# Nanobody variants against an endonuclease

Target endonuclease: MSGPSPTPPAWFVYLVRCRDNTLYCGIAKDLDRRLAEHNSADKGAKYTRGRRPVQLVYAEEVSSRAKATQREGRIKRMTRIQKKVLIQTGI

Starting nanobody (numbered sequentially along the chain): EVQLVESGGGLVQPGGSLTLSCAASGFTFSRYNMAWYRQAPGKKRELVAGIDVNDDTIYMDSVKGRFTISRDNAKNSVYLQMNSLRAEDTAVYYCAARRVALTRSGEDNFYWGQGTLVTVSS

Predicted complex (target, then binder):
Amino acid sequence: MSGPSPTPPAWFVYLVRCRDNTLYCGIAKDLDRRLAEHNSADKGAKYTRGRRPVQLVYAEEVSSRAKATQREGRIKRMTRIQKKVLIQTGI
Amino acid sequence: EVQLVESGGGLVQPGGSLTLSCAASGFTFSRYNMAWYRQAPGKKRELVAGIDVNDDTIYMDSVKGRFTISRDNAKNSVYLQMNSLRAEDTAVYYCAARRVALTRSGEDNFYWGQGTLVTVSS
């Protein structure tokens, strides 16, 4: 019997573009569910609630919630231009 | 098989125009942000223009107002209209596709074309 094979579940850090063309950064374990929550009547985030629909334009896997939170913080401090470069390059 | 095939490069005089095209196949085009990069001799490859899956665009400062990127999801194609060309625009231009959702495996995250040469010379 070989040892365990699965890697730990990934976390995602993501950007969505809102109806007003602003960018919202968040984290999630399940991108599809989180996007559906953002576009729902009573779930998602306060920021996106008044700016629906939102569309996913960027996501990256990270290995833990802590790393996702750190990366989210860095992305939130980016200018709009820096976020658009991130969307195109992943850096 | 994934392919990104650039076309439209060539020799043009300063002030002239060219349209670059990139035909994509072998992947779900609507899941990828598309871009043009360029690499001049002795320089690093640099992002020229990008267009995301929602048609939002970005341009490097030196090409703003002169270059326009567009995409056509029905034809799986991306275009770069280059106007008012200058000698410093001489480079090999590369079409690139970047997955909206990057995975840790990395294999499908980025695709690159072979490049098309643009020479701006008198």
């Amino acid at each position: 019997m070989s040892g365990p094979s699965p890697t730990p579940p990934a976390w995602f850090v993501y950007l969505v573009r809102c109806r007003d063309n602003t960018l919202y950064c968040g984290i999630a374990k399940d991108l599809d569910r989180r996007l559906a929550e953002h576009n729902s009547a009573d779930k998602g985030a306060k920021y996106t609630r008044g700016r629906r629909p939102v569309q996913l334009v960027y996501a990256e896997e990270v290995s833990s919630r802590a790393k996702a939170t750190q990366r989210e913080g860095r992305i939130k401090r980016m200018t709009r231009i820096q976020k658009k470069v991130l969307i195109q390059t992943g850096i | 098989e994934v392919q990104l095939v650039e076309s439209g490069g060539g020799l043009v005089q300063p002030g002239g125009s060219l349209t670059l095209s990139c035909a994509a196949s072998g992947f779900t085009f609507s899941r990828y942000n598309m871009a043009w990069y360029r690499q001049a001799p002795g320089k690093k490859r640099e992002l020229v223009a990008g267009i995301d899956v929602n048609d939002d665009t970005i341009y490097m400062d030196s090409v703003k107002g002169r270059f326009t990127i567009s995409r056509d999801n029905a034809k799986n194609s991306v275009y770069l209209q280059m106007n008012s060309l200058r000698a410093e625009d001489t480079a090999v231009y590369y079409c690139a596709a970047r997955r909206v959702a990057l995975t840790r495996s990395g294999e499908d995250n980025f695709y690159w074309g072979q490049g098309t040469l643009v020479t701006v010379s008198s």

Every structure and binding outcome here was computed, and none was measured.

## CDR2 beside the target's Arg17

Round 1 put valine in place of Asn54 in CDR2, and predicted affinity rose. Asparagine had rested against the target's Arg17 and Gln55, hydrogen bonding to the latter. Valine gave up that bond but kept both neighbours, reached Val57, and bonded to Arg17 through its backbone. Nonpolar packing probably suited this spot better than the amide had. This variant became the template, the design on which further edits were made.

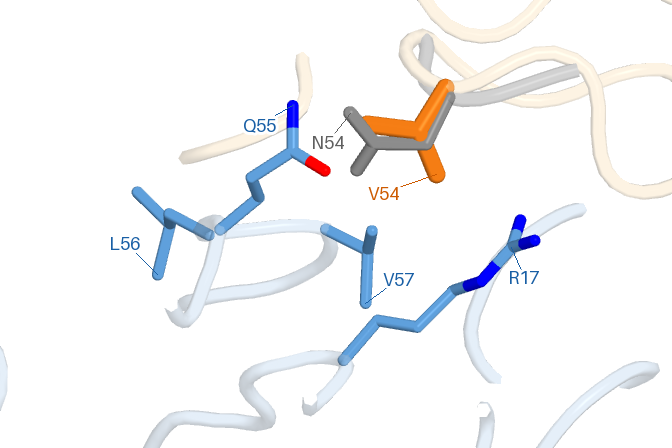
Valine (orange) in place of Asn54 (gray), with target Arg17, Gln55 and Val57 in blue. Throughout, dashed lines are the polar contacts of just the one model drawn; the discussion ignores those that don't recur across predictions.

## CDR3 along the target's strand and C-terminal helix

Round 2, tyrosine in place of Arg104 in CDR3, was predicted to be neutral. The salt bridge to target Glu61 and the contact with Ala10 disappeared, while packing and a main-chain hydrogen bond to Glu61 survived. Elsewhere, binder Asp52 paired with target Arg17. The charge at 104 appeared dispensable, and the template was unchanged.

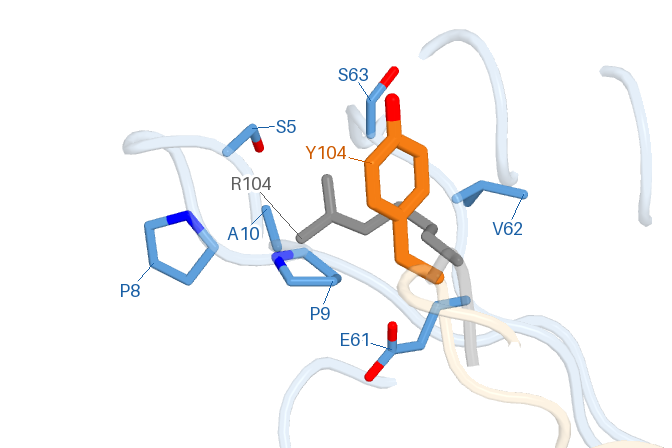
Tyrosine in place of Arg104, near target Ala10 and Glu61.

With histidine in place of Arg98 in CDR3, round 3 scored level with the template and was set aside. Arginine had lain against target Tyr58 and Thr89 and bonded to the backbone of Ile87. Histidine kept only Thr89, though new contacts elsewhere, including a bond from the backbone of binder Ile51 to target Gln88, may have compensated.

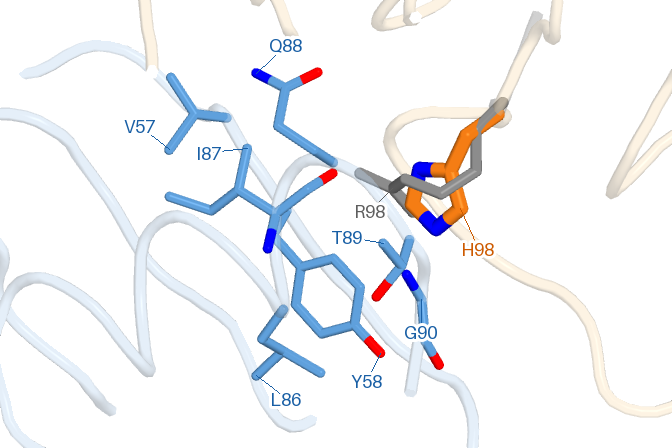
Histidine in place of Arg98, beside target Tyr58, Ile87 and Thr89.

Round 4 tried glycine in place of Ala101 in CDR3, and predicted affinity held steady. Alanine had only grazed target Ala59, and glycine made similarly faint contact with Leu31, Leu56 and Ala59. Binder Val100 and Leu102 lost their backbone bonds to target Ala59, perhaps offset by gains such as a salt bridge from binder Asp52 to target Arg17. Alanine stayed.

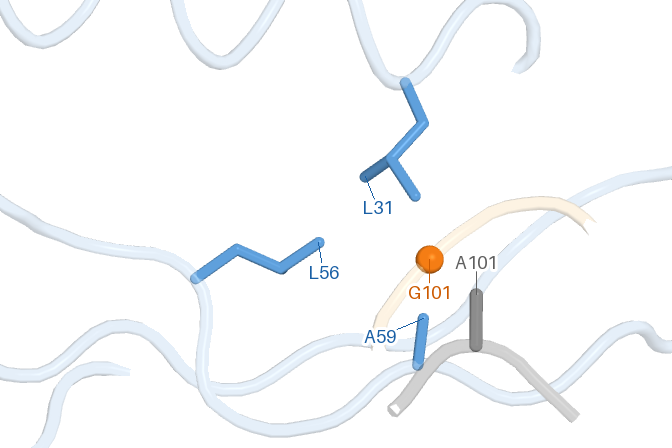
Glycine in place of Ala101, facing target Leu31, Leu56 and Ala59.

Serine in place of Arg98, in round 5, scored far below the template and was dropped. The model could not place this binder reliably, leaving no new contacts to inspect. Serine was plausibly too short to cover the surface around target Thr89 that arginine and histidine had reached.

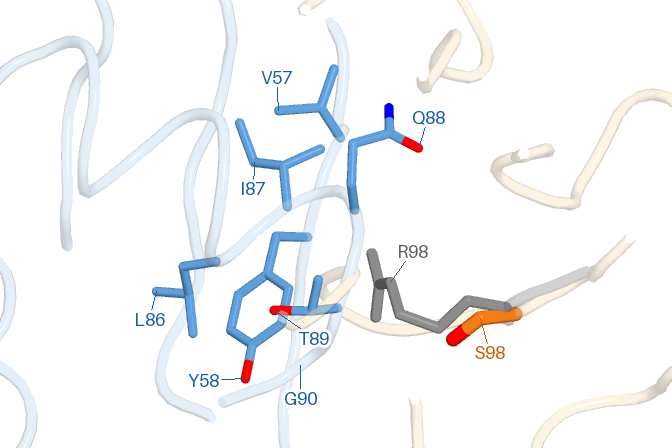
Serine in place of Arg98, laid onto the template's pose near target Tyr58 and Thr89.

Round 6 put threonine in place of Arg98 and was predicted to be strongly deleterious. Again no dependable binding arrangement emerged. An extra methyl group did not rescue a short, polar side chain, which suggested that this position needed more reach. The template kept arginine.

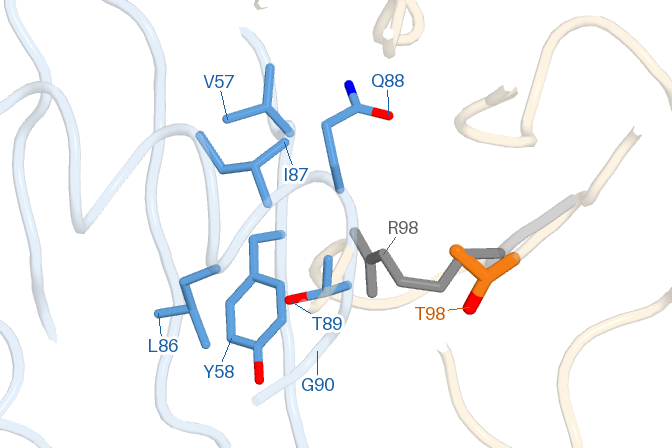
Threonine in place of Arg98, overlaid on the template's pose by target Ile87 and Thr89.

In round 7, threonine in place of Val100 in CDR3 underperformed in silico. Valine had nestled against target Leu56, Val57 and Tyr58, whereas threonine kept only Val57 and the backbone pairing with Ala59. The two side chains are similar in shape, so the likely cost was a hydroxyl replacing a methyl on a nonpolar surface. Valine was retained.

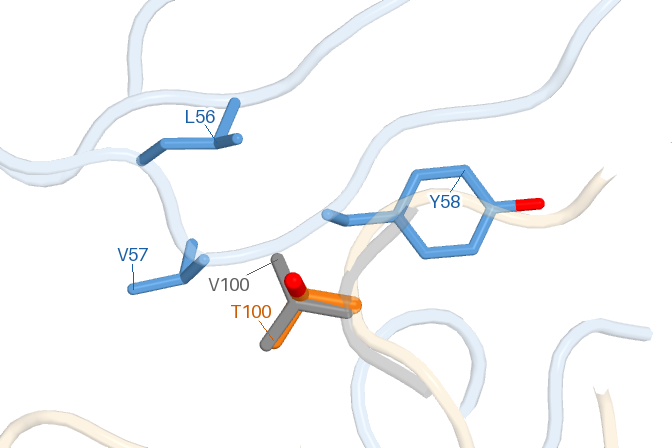
Threonine in place of Val100, against target Leu56, Val57 and Tyr58.

Proline in place of Arg104 left predicted affinity about the same in round 8 and was not adopted. Proline still touched target Glu61 but, lacking both a charge and a backbone NH, formed neither the salt bridge nor the hydrogen bond. Binder Asp52 again paired with target Arg17. Neither polar link at 104 seemed essential.

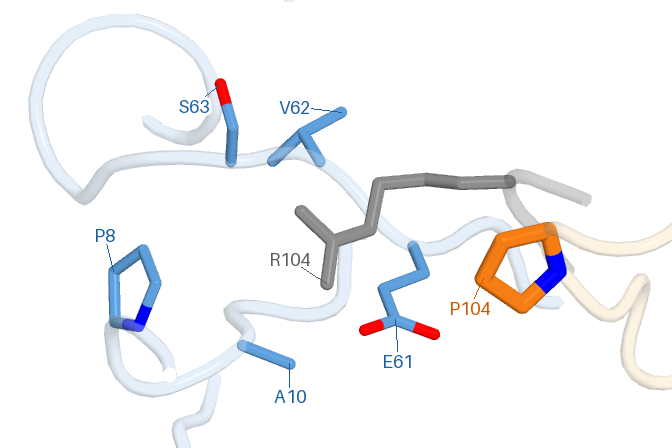
Proline in place of Arg104, near target Glu61, Val62 and Ser63.

Round 9 placed leucine in place of Arg98, and predicted affinity rose sharply. Leucine gave up target Tyr58 and the bond to Ile87, and settled against Gln88 and Thr89 at the helix end. In CDR2, Asp52 gained a salt bridge to target Arg17, and Asp56 a hydrogen bond to target Asn21. Leucine probably supplied enough reach without the cost of partly burying a flexible, charged group. This became the template.

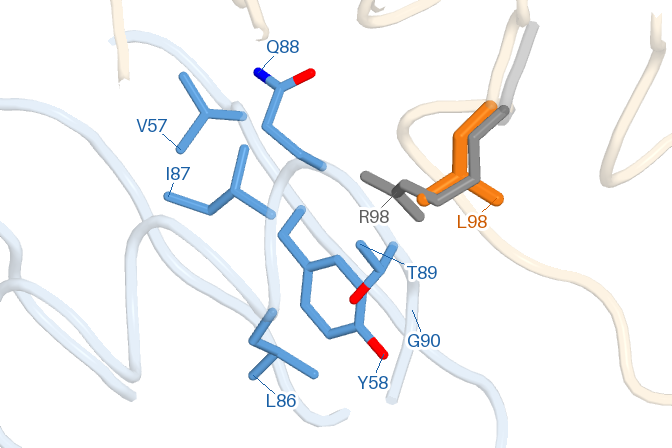
Leucine in place of Arg98, beside target Tyr58, Gln88 and Thr89.

## The CDRs around the target's Gln88 and Ala59

Lysine in place of Gly50 in CDR2 made the round 10 design far less likely to bind, by the model. Glycine had just brushed target Gln88, and with lysine the complex could not be modelled with confidence. There may have been no room for a long, charged side chain so near the helix. Glycine stayed.

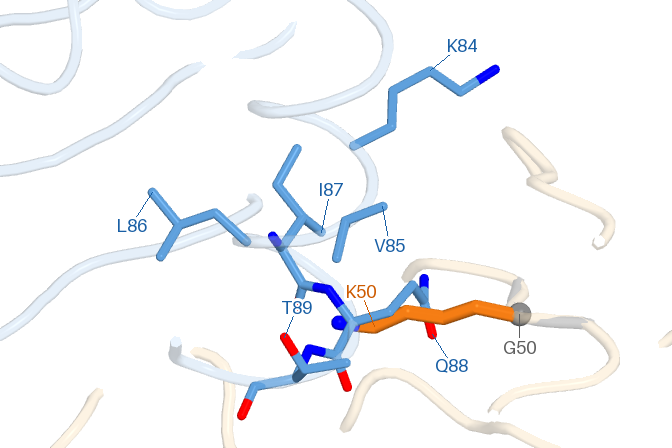
Lysine in place of Gly50, laid onto the template's pose near target Lys84 and Gln88.

Round 11, proline in place of Leu102 in CDR3, scored on a par with the template and was not kept. Leucine had leaned on target Tyr58 and Glu60 and paired its backbone with Ala59 and Glu61. Proline lost that pairing and sat against Phe12, Ala59 and Glu60. The new packing may have compensated, but the contacts did not clearly explain the tolerance.

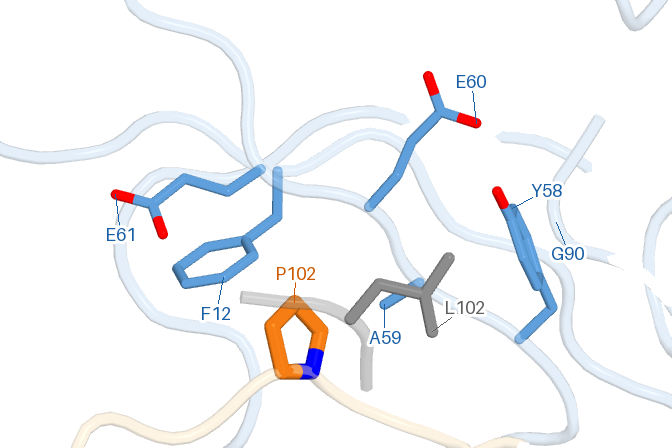
Proline in place of Leu102, with target Phe12, Tyr58, Ala59 and Glu60.

Glutamine in place of Asp52 in CDR2 was predicted to be deleterious in round 12. The neutral amide touched target Ile87 but could not replace the salt bridge to Arg17. Binder Asp56 also left target Arg17, pairing with Arg80 instead. Loss of the acidic partners around Arg17 was the likely cause, and aspartate was retained.

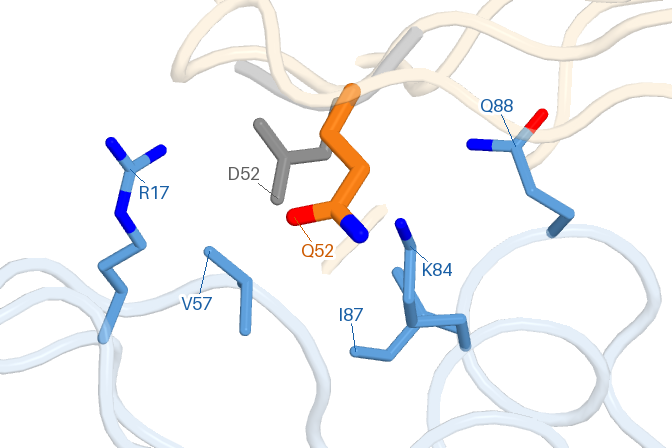
Glutamine in place of Asp52, near target Arg17 and Ile87.

In round 13, arginine in place of Ala35 in CDR1 underperformed badly in silico and was discarded. Alanine had hardly reached target Gln88, while arginine bonded to its backbone. Despite some added packing elsewhere, binder Asn33, Asp52 and Asp56 lost their respective links to target Val57, Arg17 and Asn21. Accommodating the bulky side chain apparently disturbed the surrounding polar network.

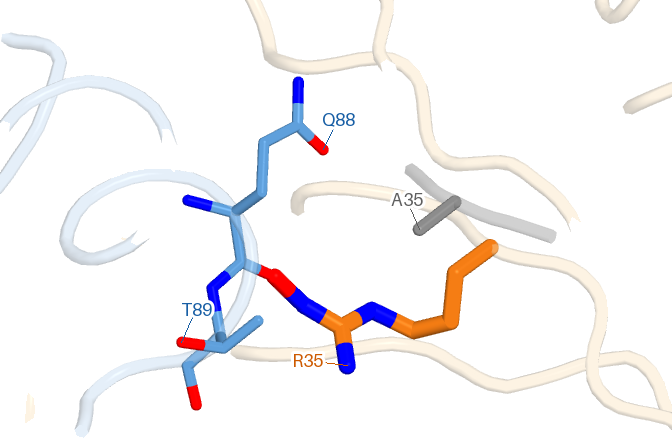
Arginine in place of Ala35, beside target Gln88 and Thr89.

Round 14 tried isoleucine in place of Ala101, which scored above the template. Where alanine had skimmed target Ala59, isoleucine fitted against Phe12, Leu31, Leu56 and Ala59. It appeared to fill a hydrophobic pocket that alanine and glycine had both left mostly empty, which would explain their similar results. The edit was carried into the template.

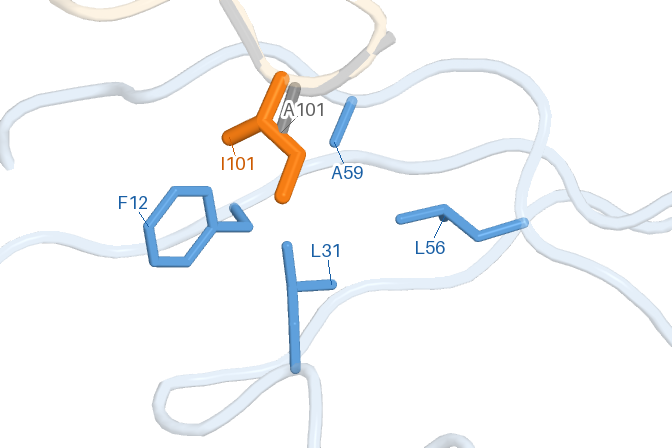
Isoleucine in place of Ala101, among target Phe12, Leu31, Leu56 and Ala59.

## CDR1 and CDR3 against the target's backbone

With aspartate in place of Asn33 in CDR1, predicted affinity fell steeply in round 15. Asparagine had hydrogen bonded to the backbone of target Val57 and Ile87, bridging strand and helix. The variant gave no trustworthy complex. Aspartate has nearly the same shape but lacks the donor NH2, so it probably presented a negative charge to backbone carbonyls. Asparagine stayed.

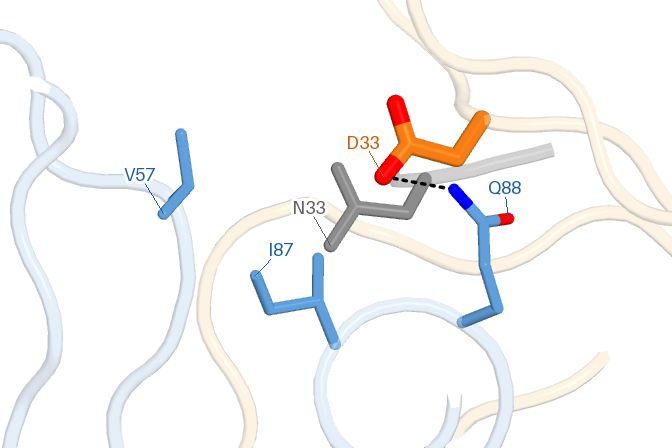
Aspartate in place of Asn33, with target Val57, Ile87 and Gln88.

Round 16, arginine in place of Phe110 in CDR3, was predicted to be neutral and was left out. Phenylalanine had made marginal contact with target Thr89, and arginine bonded to that residue's backbone. Such a bond, probably competing with water at the rim, seemed to add little.

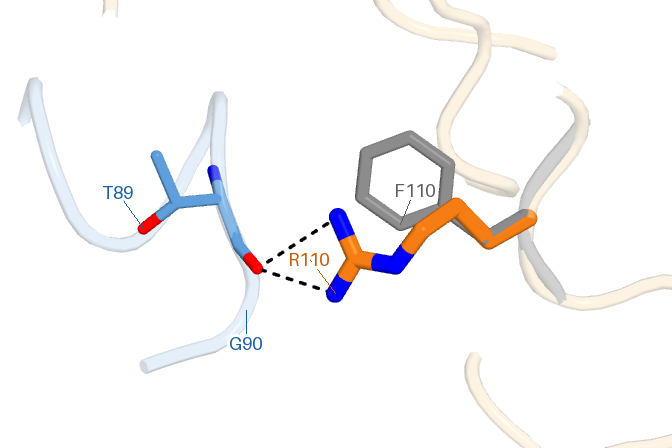
Arginine in place of Phe110, near target Thr89 and Gly90.

Glutamine in place of Arg104 matched the template in silico in round 17. It preserved the main-chain bond to target Glu61 and the packing on Glu61, Val62 and Ser63, losing only the salt bridge. As with tyrosine and proline, removing the charge seemed to matter little. The template kept arginine.

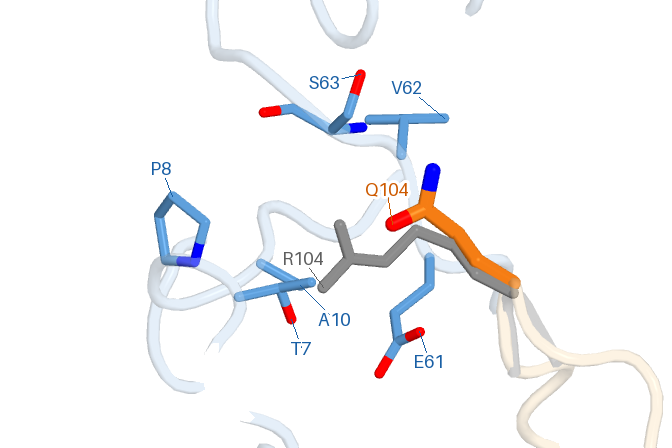
Glutamine in place of Arg104, alongside target Glu61, Val62 and Ser63.

Round 18 put isoleucine in place of Leu102, leaving the design about as likely to bind, by the model. Contacts with target Tyr58 and Glu60 persisted, as did backbone pairing with Ala59 and Glu61. The site seemed indifferent to where the side chain branched, and leucine remained.

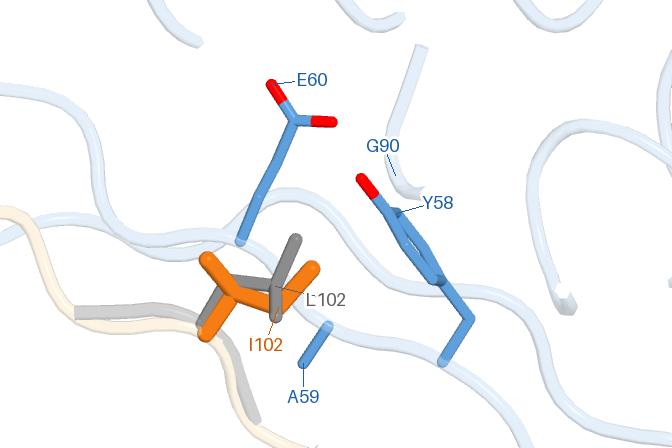
Isoleucine in place of Leu102, against target Tyr58, Ala59 and Glu60.

## The whole interface

The best design was the template from round 14, with valine in place of Asn54, leucine in place of Arg98 and isoleucine in place of Ala101. It scored far above the starting nanobody, and its interface was predicted with confidence.

Final nanobody: EVQLVESGGGLVQPGGSLTLSCAASGFTFSRYNMAWYRQAPGKKRELVAGIDVVDDTIYMDSVKGRFTISRDNAKNSVYLQMNSLRAEDTAVYYCAALRVILTRSGEDNFYWGQGTLVTVSS

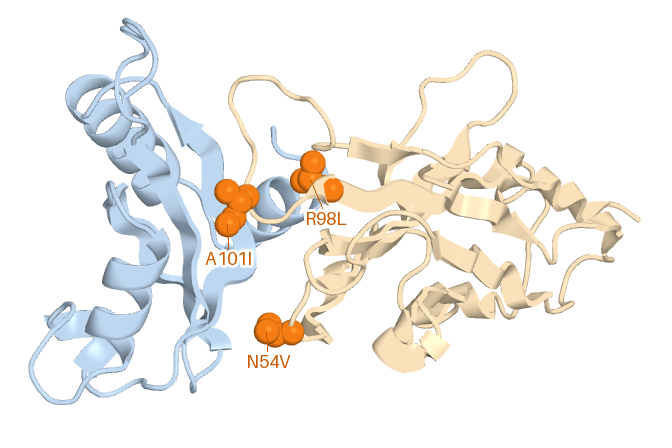
The final complex, with the target pale blue, the binder pale orange and side chains that differ from the start as orange spheres.

The predictions favored a hydrophobic CDR3 whose backbone paired with the target strand at Ala59 and Glu61. Binder Leu98 covered the helix end, Val100 lay on the strand's nonpolar side chains, and Ile101 occupied the pocket by target Phe12 and Leu31. In CDR2 they favored valine at 54 and an acid at 52, which joined binder Asp56 around target Arg17. In CDR1 they favored a hydrogen-bond donor, Asn33, between the target's strand and helix.

Binder positions 102, 104 and 110 tolerated the replacements tried, without predicted gain. The edits to avoid, by the model, were short polar residues at 98, a hydroxyl at 100, an acid at 33, loss of the acid at 52, and long, positively charged side chains in place of the small Ala35 and Gly50 facing target Gln88.